Engineer: The target is the PEP-utilising enzyme mobile domain-containing protein from Nocardia: MPEAPIVTGVAASRGVVAGPVRLVRGVDDFDVVEPGDVIVCRVTDPSWTALFGVAAAVVTETGGILSHAAIVAREFGIPAVVAAEGAMETLANHRNISVDGTKGHVHAARSTHH

The starting antibody Fv, numbered sequentially along each chain, is: VH: EVQLQQSGAEIVRSGASVKLSCAASGFKKKVYVIHWVKQRPEQGLEWIGWILHGFSFPAYAPKFQGKATMTADTSSNTAYLQLSRLTSEDTAVYFCNGEFFTSDSPENRYWGQGTTLTVSS VL: DVLMTQTPLSLPVSLGDQASISCRSSQSLLDSDLNYLLEWYLQKPGQSPKLLIYKASNRASGVPDRFSGSGSGTDFTLKISRVEAEDLGVYYCFQHLVLSATFGGGTKLEIK

Co-folded model of the target and the binder:
């Protein structure tokens, strides 16, 4: 049975990837970002562009297919979901997520099978 | 408080390589961006690329791919710009510009003093 | 690449004049947070560039209020209400909306 997405938005940059949730509320969170994190934020500032280069994927609450976050994610070739209303609050409860930038869906990361 | 100190002027033969440095001080956080900017004599500013310090992750303007190599040493807070196969077109002043993220500053950019590179035949 | 076109290339003035410098981008500089990602710099001879305006209209710390930035979309203007000798130099606009940032070609503000 396929699981329903926990967050939906606009498909901004194609691909599917899983990684740890990294909420970035502002510059005070930059030092805790690790390579391969899924960056989850409300909106981006252009100064955040370099940070996306080490991310596995990006999820933003605002924006559209022509937003700064969407453009940069495509340039880095990483999956992105934008206009994902409520993403910060919802994804705060998850350690790992799967971002489907092709469909605009975010899922909880699946457990490893035995 | 934040300061960027660049390495001294260089005179280098055509065909050689050179490595310029930009050392940051007065900043507590590990993550910041160093931009590199070229200015040929009597000409405008030209963006080379940036490097995300802390991760040593660079990005280049298309014109400088293959010409410039940016690296960083996180232990010394120093970014480097290496230029290869030098020609007279590489004679310029090279600036570094630091983008240092603070929650309470409307400006977050600091400039080094520039390094003059002269490429001789 | 986003092309940045500045006009004029040279702007001769008398001290006390108003000066106006134009910058046009090949695409909108509006980000998803409704900011225009356009900066203005002044470079005096032999010096590093100095930030004057960020996000199209905000003065950087220590910049006199005779400097103002305006514009939207693709068209931006830097104005100096009363030019002083310390304002002479080359002005650059700079966009950083996309990964490959670009400078305008520069406008030299000089005495008639």
């Amino acid at each position: 049975m396929p699981e329903a997405p926990i967050v939906t938005g606009v498909a901004a940059s194609r691909g599917v990837v899983a990684g740890p949730v990294r909420l970035v509320r502002g510059v005070d969170d930059f030092d805790v970002v690790e390579p391969g994190d899924v960056i989850v934020c409300r909106v981006t500032d252009p100064s955040w562009t370099a940070l996306f280069g080490v991310a596995a994927a990006v999820v933003t609450e605002t924006g559209g297919i022509l937003s700064h976050a969407a453009i940069v994610a495509r340039e880095f070739g990483i999956p992105a979901v934008v206009a994902a209303e409520g993403a910060m609050e919802t994804l705060a409860n998850h350690r790992n997520i799967s971002v489907d930038g092709t469909k605009g869906h975010v899922h909880a990361a699946r457990s490893t099978h035995h | 408080e934040v300061q960027l100190q660049q390495s001294g002027a260089e005179i280098v033969r055509s065909g050689a390589s050179v490595k310029l440095s930009c050392a940051a001080s007065g900043f507590k956080k590990k993550v910041y961006v160093i931009h590199w900017v070229k200015q040929r004599p009597e000409q405008g500013l030209e963006w080379i690329g940036w490097i995300l310090h802390g991760f040593s992750f660079p990005a280049y303007a298309p014109k400088f791919q293959g010409k410039a190599t940016m690296t960083a040493d996180t232990s010394s807070n120093t970014a480097y710009l290496q230029l290869s196969r030098l020609t007279s077109e590489d004679t310029a002043v090279y600036f570094c510009n630091g983008e240092f993220f603070t929650s309470d500053s409307p400006e977050n950019r600091y400039w080094g003093q520039g390094t003059t590179l002269t490429v001789s035949s | 690449d986003v092309l940045m076109t500045q006009t004029p290339l040279s702007l001769p003035v008398s001290l006390g004049d108003q000066a106006s410098i134009s910058c046009r981008s090949s695409q909108s500089l509006l980000d998803s947070d409704l900011n225009y990602l356009l900066e203005w710099y002044l470079q005096k001879p032999g010096q590093s560039p100095k930030l004057l305006i960020y996000k199209a209209s905000n003065r950087a710390s220590g910049v006199p209020d005779r400097f103002s930035g305006s514009g939207s979309g693709t068209d931006f203007t830097l104005k100096i209400s009363r030019v002083e000798a310390e304002d002479l130099g080359v002005y650059y606009c700079f966009q950083h909306l996309v990964l490959s940032a670009t400078f305008g070609g520069g406008t030299k503000l000089e005495i008639k």

Analyst: None of these binders has been made or assayed; structures and outcomes alike are predictions.

Engineer: Suppose we introduce arginine in place of VH Lys28. What happens to binding?

Analyst: Predicted binding stays put. The lysine, in CDR-H1, has no steady partner, and arginine only grazes the target's Asp31, apparently too little for its charge to help. VL Asp33 also loses contact with target Val43. The starting design remains the reference.

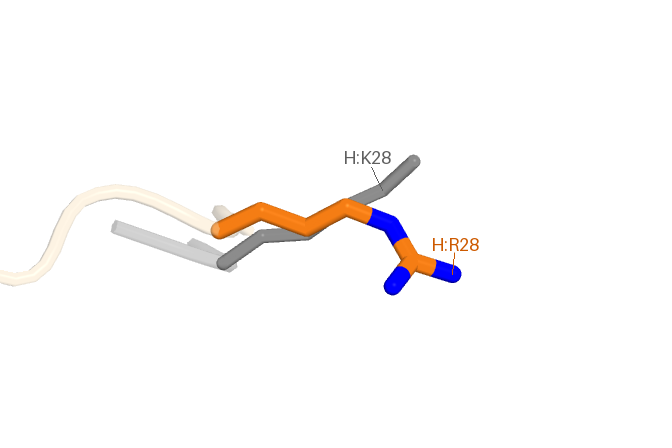
Arginine in place of VH Lys28, with the old side chain gray, the new one orange, and no target residue (otherwise blue) near enough to draw. Each close-up shows one of several predicted models, with close polar atoms joined by dashes; the description keeps to bonds found in a majority of the models.

Engineer: Is valine in place of VH Phe101 favourable or unfavourable?

Analyst: Strongly unfavourable, by prediction. This CDR-H3 ring lies against the target's Val27, Phe30 and Ser47, and valine is probably too short to span them. The mutant cannot be placed reliably, so its contacts are unknown. Phenylalanine stays.

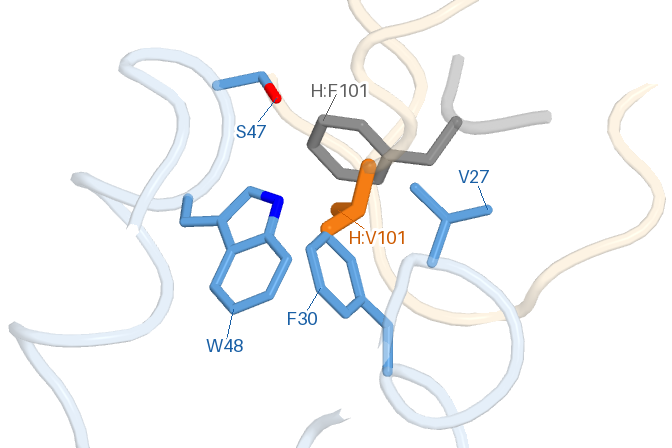
Valine in place of VH Phe101, overlaid on the earlier pose, with target Val27, Phe30, Ser47 and Trp48.

Engineer: Give me a call on valine in place of VL Leu99: keep, cut, or indifferent?

Analyst: Keep; modelled binding improves, and this becomes the reference. In CDR-L3, either residue touches target Glu75 and Phe76 and makes a backbone hydrogen bond to Glu75. The gains lie elsewhere: VH Phe55 meets target Glu34, VL Asp31 meets target His68, and VL Ser32 bonds to the target's Ser67 backbone. The compact, beta-branched valine may let the antibody settle more closely.

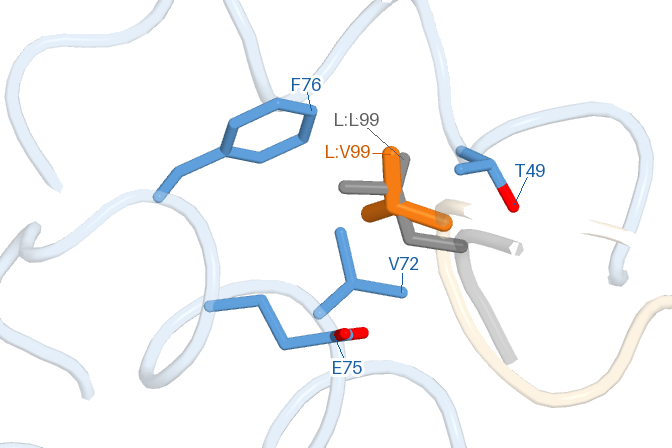
Valine in place of VL Leu99, with target Thr49, Val72, Glu75 and Phe76.

Engineer: Consider arginine in place of VH Leu52. Does it raise, lower, or preserve binding?

Analyst: It lowers predicted binding sharply. The CDR-H2 leucine rests on target Ala50 and Val54, a nonpolar patch that probably cannot accommodate a long, charged side chain. No trustworthy pose emerges for the mutant, and leucine stays.

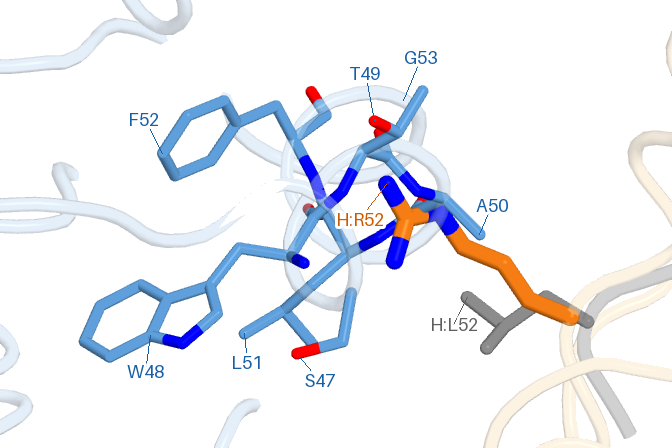
Arginine in place of VH Leu52, overlaid on the earlier pose, with target Ser47 through Gly53.

Engineer: Choose one label for asparagine in place of VL His96: beneficial, detrimental, or neutral.

Analyst: Neutral, as computed. The CDR-L3 histidine leans on target Pro46, whereas asparagine only brushes Pro46 and His68, and VL Asp31 slips off that same His68. The histidine's packing seems dispensable. The reference is unchanged.

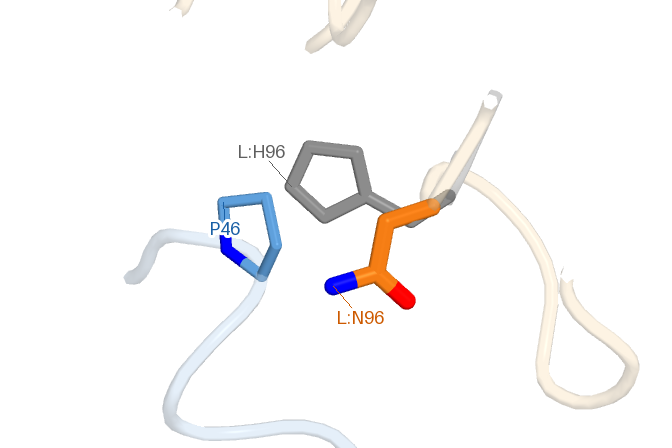
Asparagine in place of VL His96, with target Pro46.

Engineer: What happens with two swaps together, proline in place of VL Asp31 and proline in place of VL His96?

Analyst: Predicted binding increases. In CDR-L1, Asp31 touches target Ser67 and His68, while Pro31 touches His68 and the nonpolar Ile71. VL Pro96 gives up target Pro46 and finds no steady partner. Nearby, VL Asp33 gains contact with target Ser67 and a hydrogen bond to the His68 backbone, while VL Ser32 loses its bond to target Gly64. VH Lys29 reaches target Asp31, and VH Leu52 leaves target Val54. Proline's rigidity may shape the loops usefully, but neither swap can be credited alone. Both enter the reference.

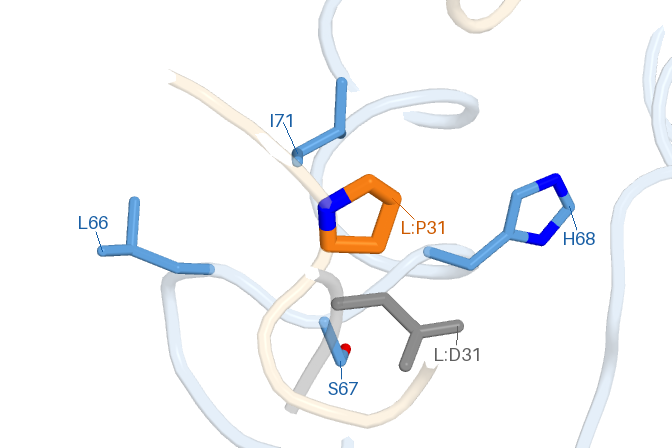
Proline in place of VL Asp31, with target Leu66, Ser67, His68 and Ile71.

Engineer: Is glutamate in place of VL Asp33 favourable or unfavourable?

Analyst: Neither; it looks neutral in the prediction. The longer acid keeps the hydrogen bond to the target's His68 backbone and shifts its packing from Ser67 to His68. VL Pro31 loses target His68, and VL Ser32 loses its packing and backbone bond with target Leu66, at no evident net cost. Aspartate stays.

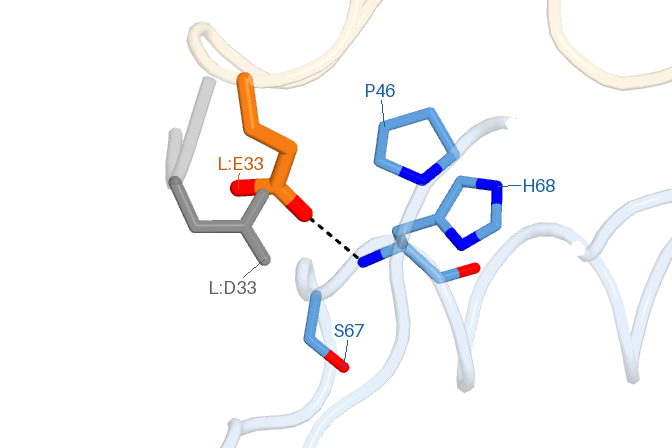
Glutamate in place of VL Asp33, with the old binder overlaid on the new pose beside target Pro46, Ser67 and His68.

Engineer: Keep, cut, or indifferent for isoleucine in place of VH Phe55?

Analyst: Cut; expected binding worsens greatly. The CDR-H2 ring covers target Glu34, Pro35 and Val54. Isoleucine retains only the last two, and VL Val98 loses target Ile71. A broad, flat ring may fit this surface better, though such modest contact changes do not fully explain the drop.

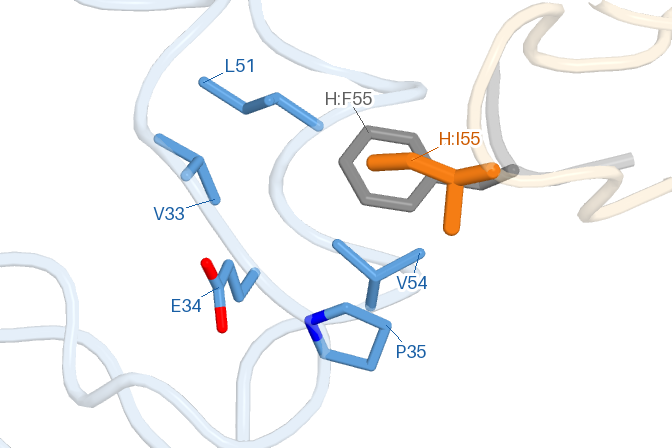
Isoleucine in place of VH Phe55, with target Val33, Glu34, Pro35, Leu51 and Val54.

Engineer: Does proline in place of VH Val31 raise, lower, or preserve binding?

Analyst: It lowers modelled binding severely. This CDR-H1 valine sits against target Phe30 and Asp31, and its backbone hydrogen-bonds to that aspartate. Proline lacks an amide hydrogen and restricts the backbone, so it plausibly breaks the bond or distorts the loop, although the mutant's placement is too uncertain to tell. Valine stays.

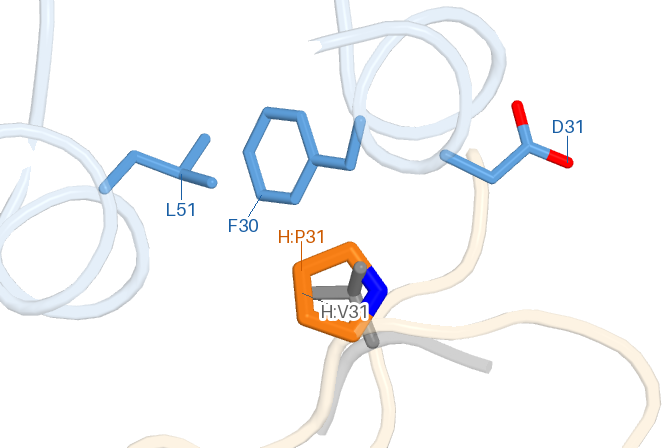
Proline in place of VH Val31, with target Phe30, Asp31 and Leu51.

Engineer: Which label fits lysine in place of VH Gly54: beneficial, detrimental, or neutral?

Analyst: Beneficial, by prediction. Glycine makes no lasting contact, whereas lysine reaches from CDR-H2 to form a salt bridge with target Glu34, the likely source of the gain. VH Lys29 trades contact with target Asp31 for a bond to the Val27 backbone, VH Leu52 regains target Val54, and VL Ser32 bonds to the target's Ser67 backbone. VL Pro31 and Val98 both release target Ile71. This mutant becomes the reference.

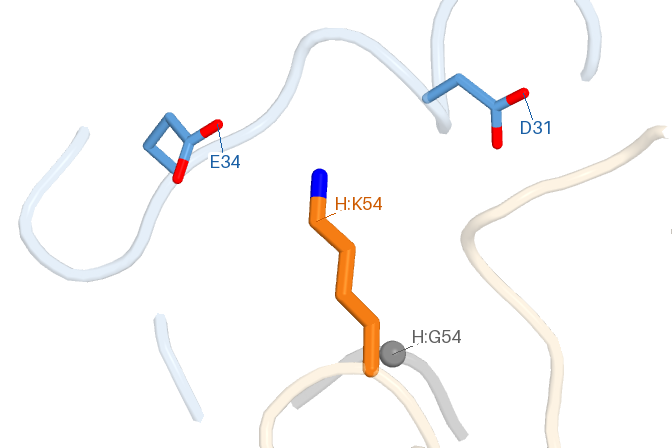
Lysine in place of VH Gly54, with target Asp31 and Glu34.

Engineer: Suppose we introduce isoleucine in place of VL Val99. What happens?

Analyst: Computed binding stays about level. Both beta-branched residues nestle against target Glu75 and Phe76. VL Pro31 and Val98 recover target Ile71, and Val98 adds target Val72, but VL Ser32 loses its bond to target Ser67. These shifts may offset one another. The reference keeps valine.

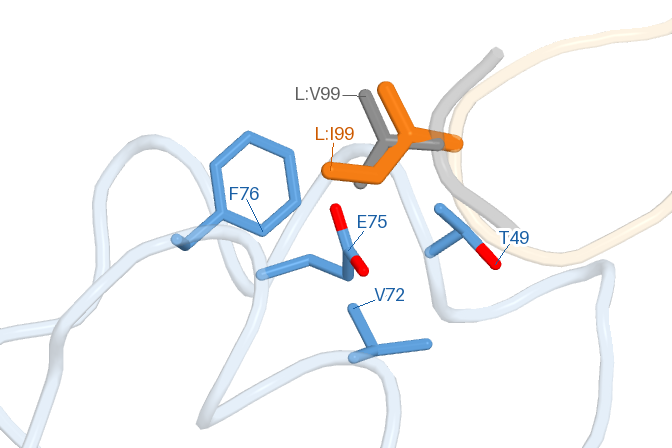
Isoleucine in place of VL Val99, with target Thr49, Val72, Glu75 and Phe76.

Engineer: State whether phenylalanine in place of VL Leu37 is favourable or unfavourable.

Analyst: Favourable in the prediction, so it joins the reference. Both side chains contact target Pro46 from CDR-L1, and nothing shifts elsewhere, so the contacts alone do not explain the gain. Aromatic faces often stack well on proline rings, which may apply here.

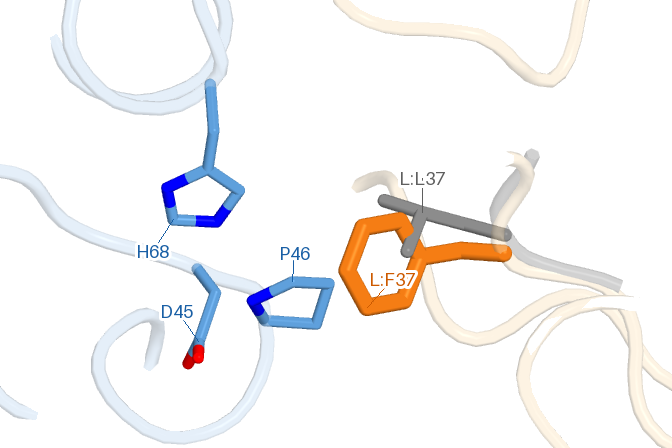
Phenylalanine in place of VL Leu37, with target Asp45, Pro46 and His68.

Engineer: Your call on glycine in place of VH Phe57: keep, cut, or indifferent?

Analyst: Cut; predicted binding is far worse. The CDR-H2 ring bridges target Gly53, Val54 and Phe76. Glycine holds none of them, presumably leaving that hydrophobic surface uncovered. VL Asp33 also parts from target Gly63.

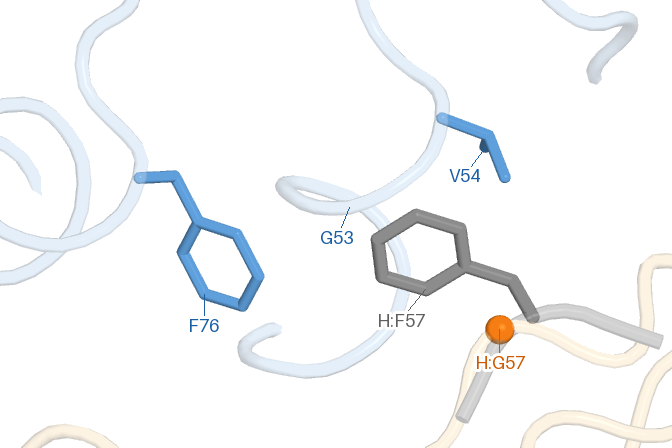
Glycine in place of VH Phe57, with target Gly53, Val54 and Phe76.

Engineer: Consider histidine in place of VH Lys28. Does it raise, lower, or preserve binding?

Analyst: It preserves modelled binding. Both residues merely skim target Asp31, suggesting, as arginine does, that this position is peripheral. Lysine stays.

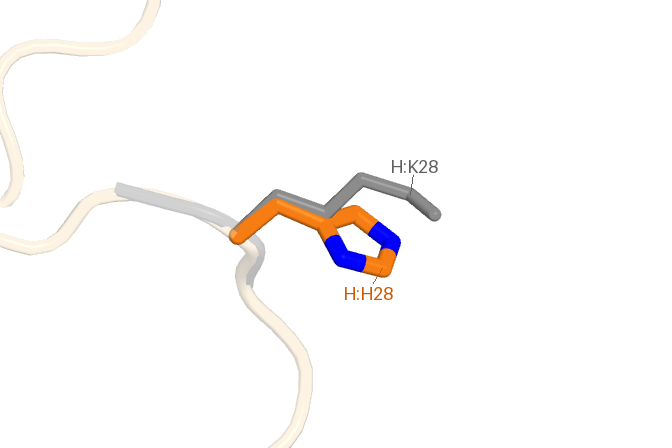
Histidine in place of VH Lys28, with no target residue near enough to draw.

Engineer: Choose a label for phenylalanine in place of VL Val99: beneficial, detrimental, or neutral.

Analyst: Detrimental, as predicted. The ring still touches target Glu75 but loses valine's backbone bond to it and the contact with Phe76. VL Phe37 picks up target Asp45 without making up the difference. Since leucine also trails valine while isoleucine matches it, the site seems to prefer beta-branching to bulk. Valine stays.

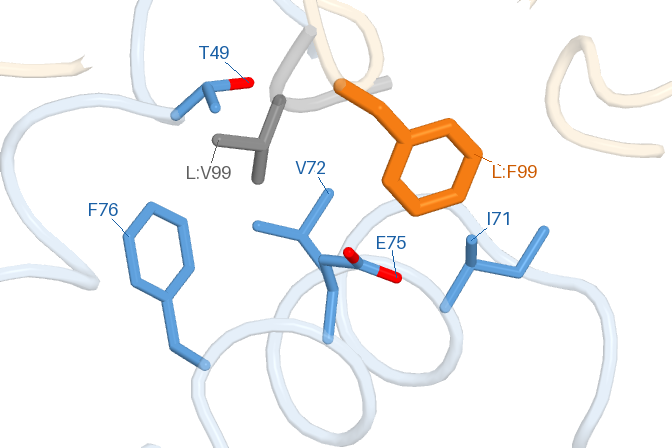
Phenylalanine in place of VL Val99, with target Thr49, Ile71, Val72, Glu75 and Phe76.

Engineer: Which design comes out best overall?

Analyst: The one carrying VH Lys54 with VL Pro31, Phe37, Pro96 and Val99. It is predicted to bind far better than the start, with a confidently modelled interface: VH: EVQLQQSGAEIVRSGASVKLSCAASGFKKKVYVIHWVKQRPEQGLEWIGWILHKFSFPAYAPKFQGKATMTADTSSNTAYLQLSRLTSEDTAVYFCNGEFFTSDSPENRYWGQGTTLTVSS VL: DVLMTQTPLSLPVSLGDQASISCRSSQSLLPSDLNYFLEWYLQKPGQSPKLLIYKASNRASGVPDRFSGSGSGTDFTLKISRVEAEDLGVYYCFQPLVVSATFGGGTKLEIK

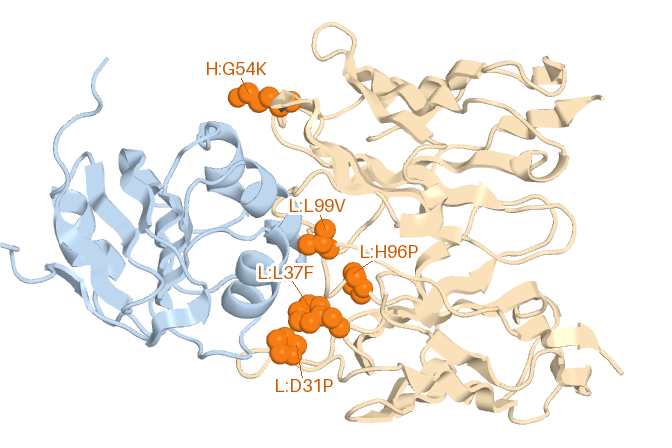
The final complex, with the target pale blue, the binder pale orange, and side chains that differ from the start as orange spheres.

Engineer: What does this target want from a binder?

Analyst: The predictions favour a hydrophobic VH core: aromatic rings at 55, 57 and 101 and leucine at 52, covering the target around Phe30, Pro35, Ala50, Val54 and Phe76. At the acidic rim, they favour a positive side chain at VH 54 for target Glu34, and a backbone at VH 31 free to bond with target Asp31.

In VL, they favour phenylalanine at 37 against target Pro46, valine or isoleucine at 99 beside target Glu75 and Phe76, and prolines at 31 and 96, supported only as a pair. VL 33 accepts either acid, and VH 28 tolerates arginine or histidine. They argue against shrinking the three VH rings, putting charge at VH 52, proline at VH 31, or a bulky ring at VL 99.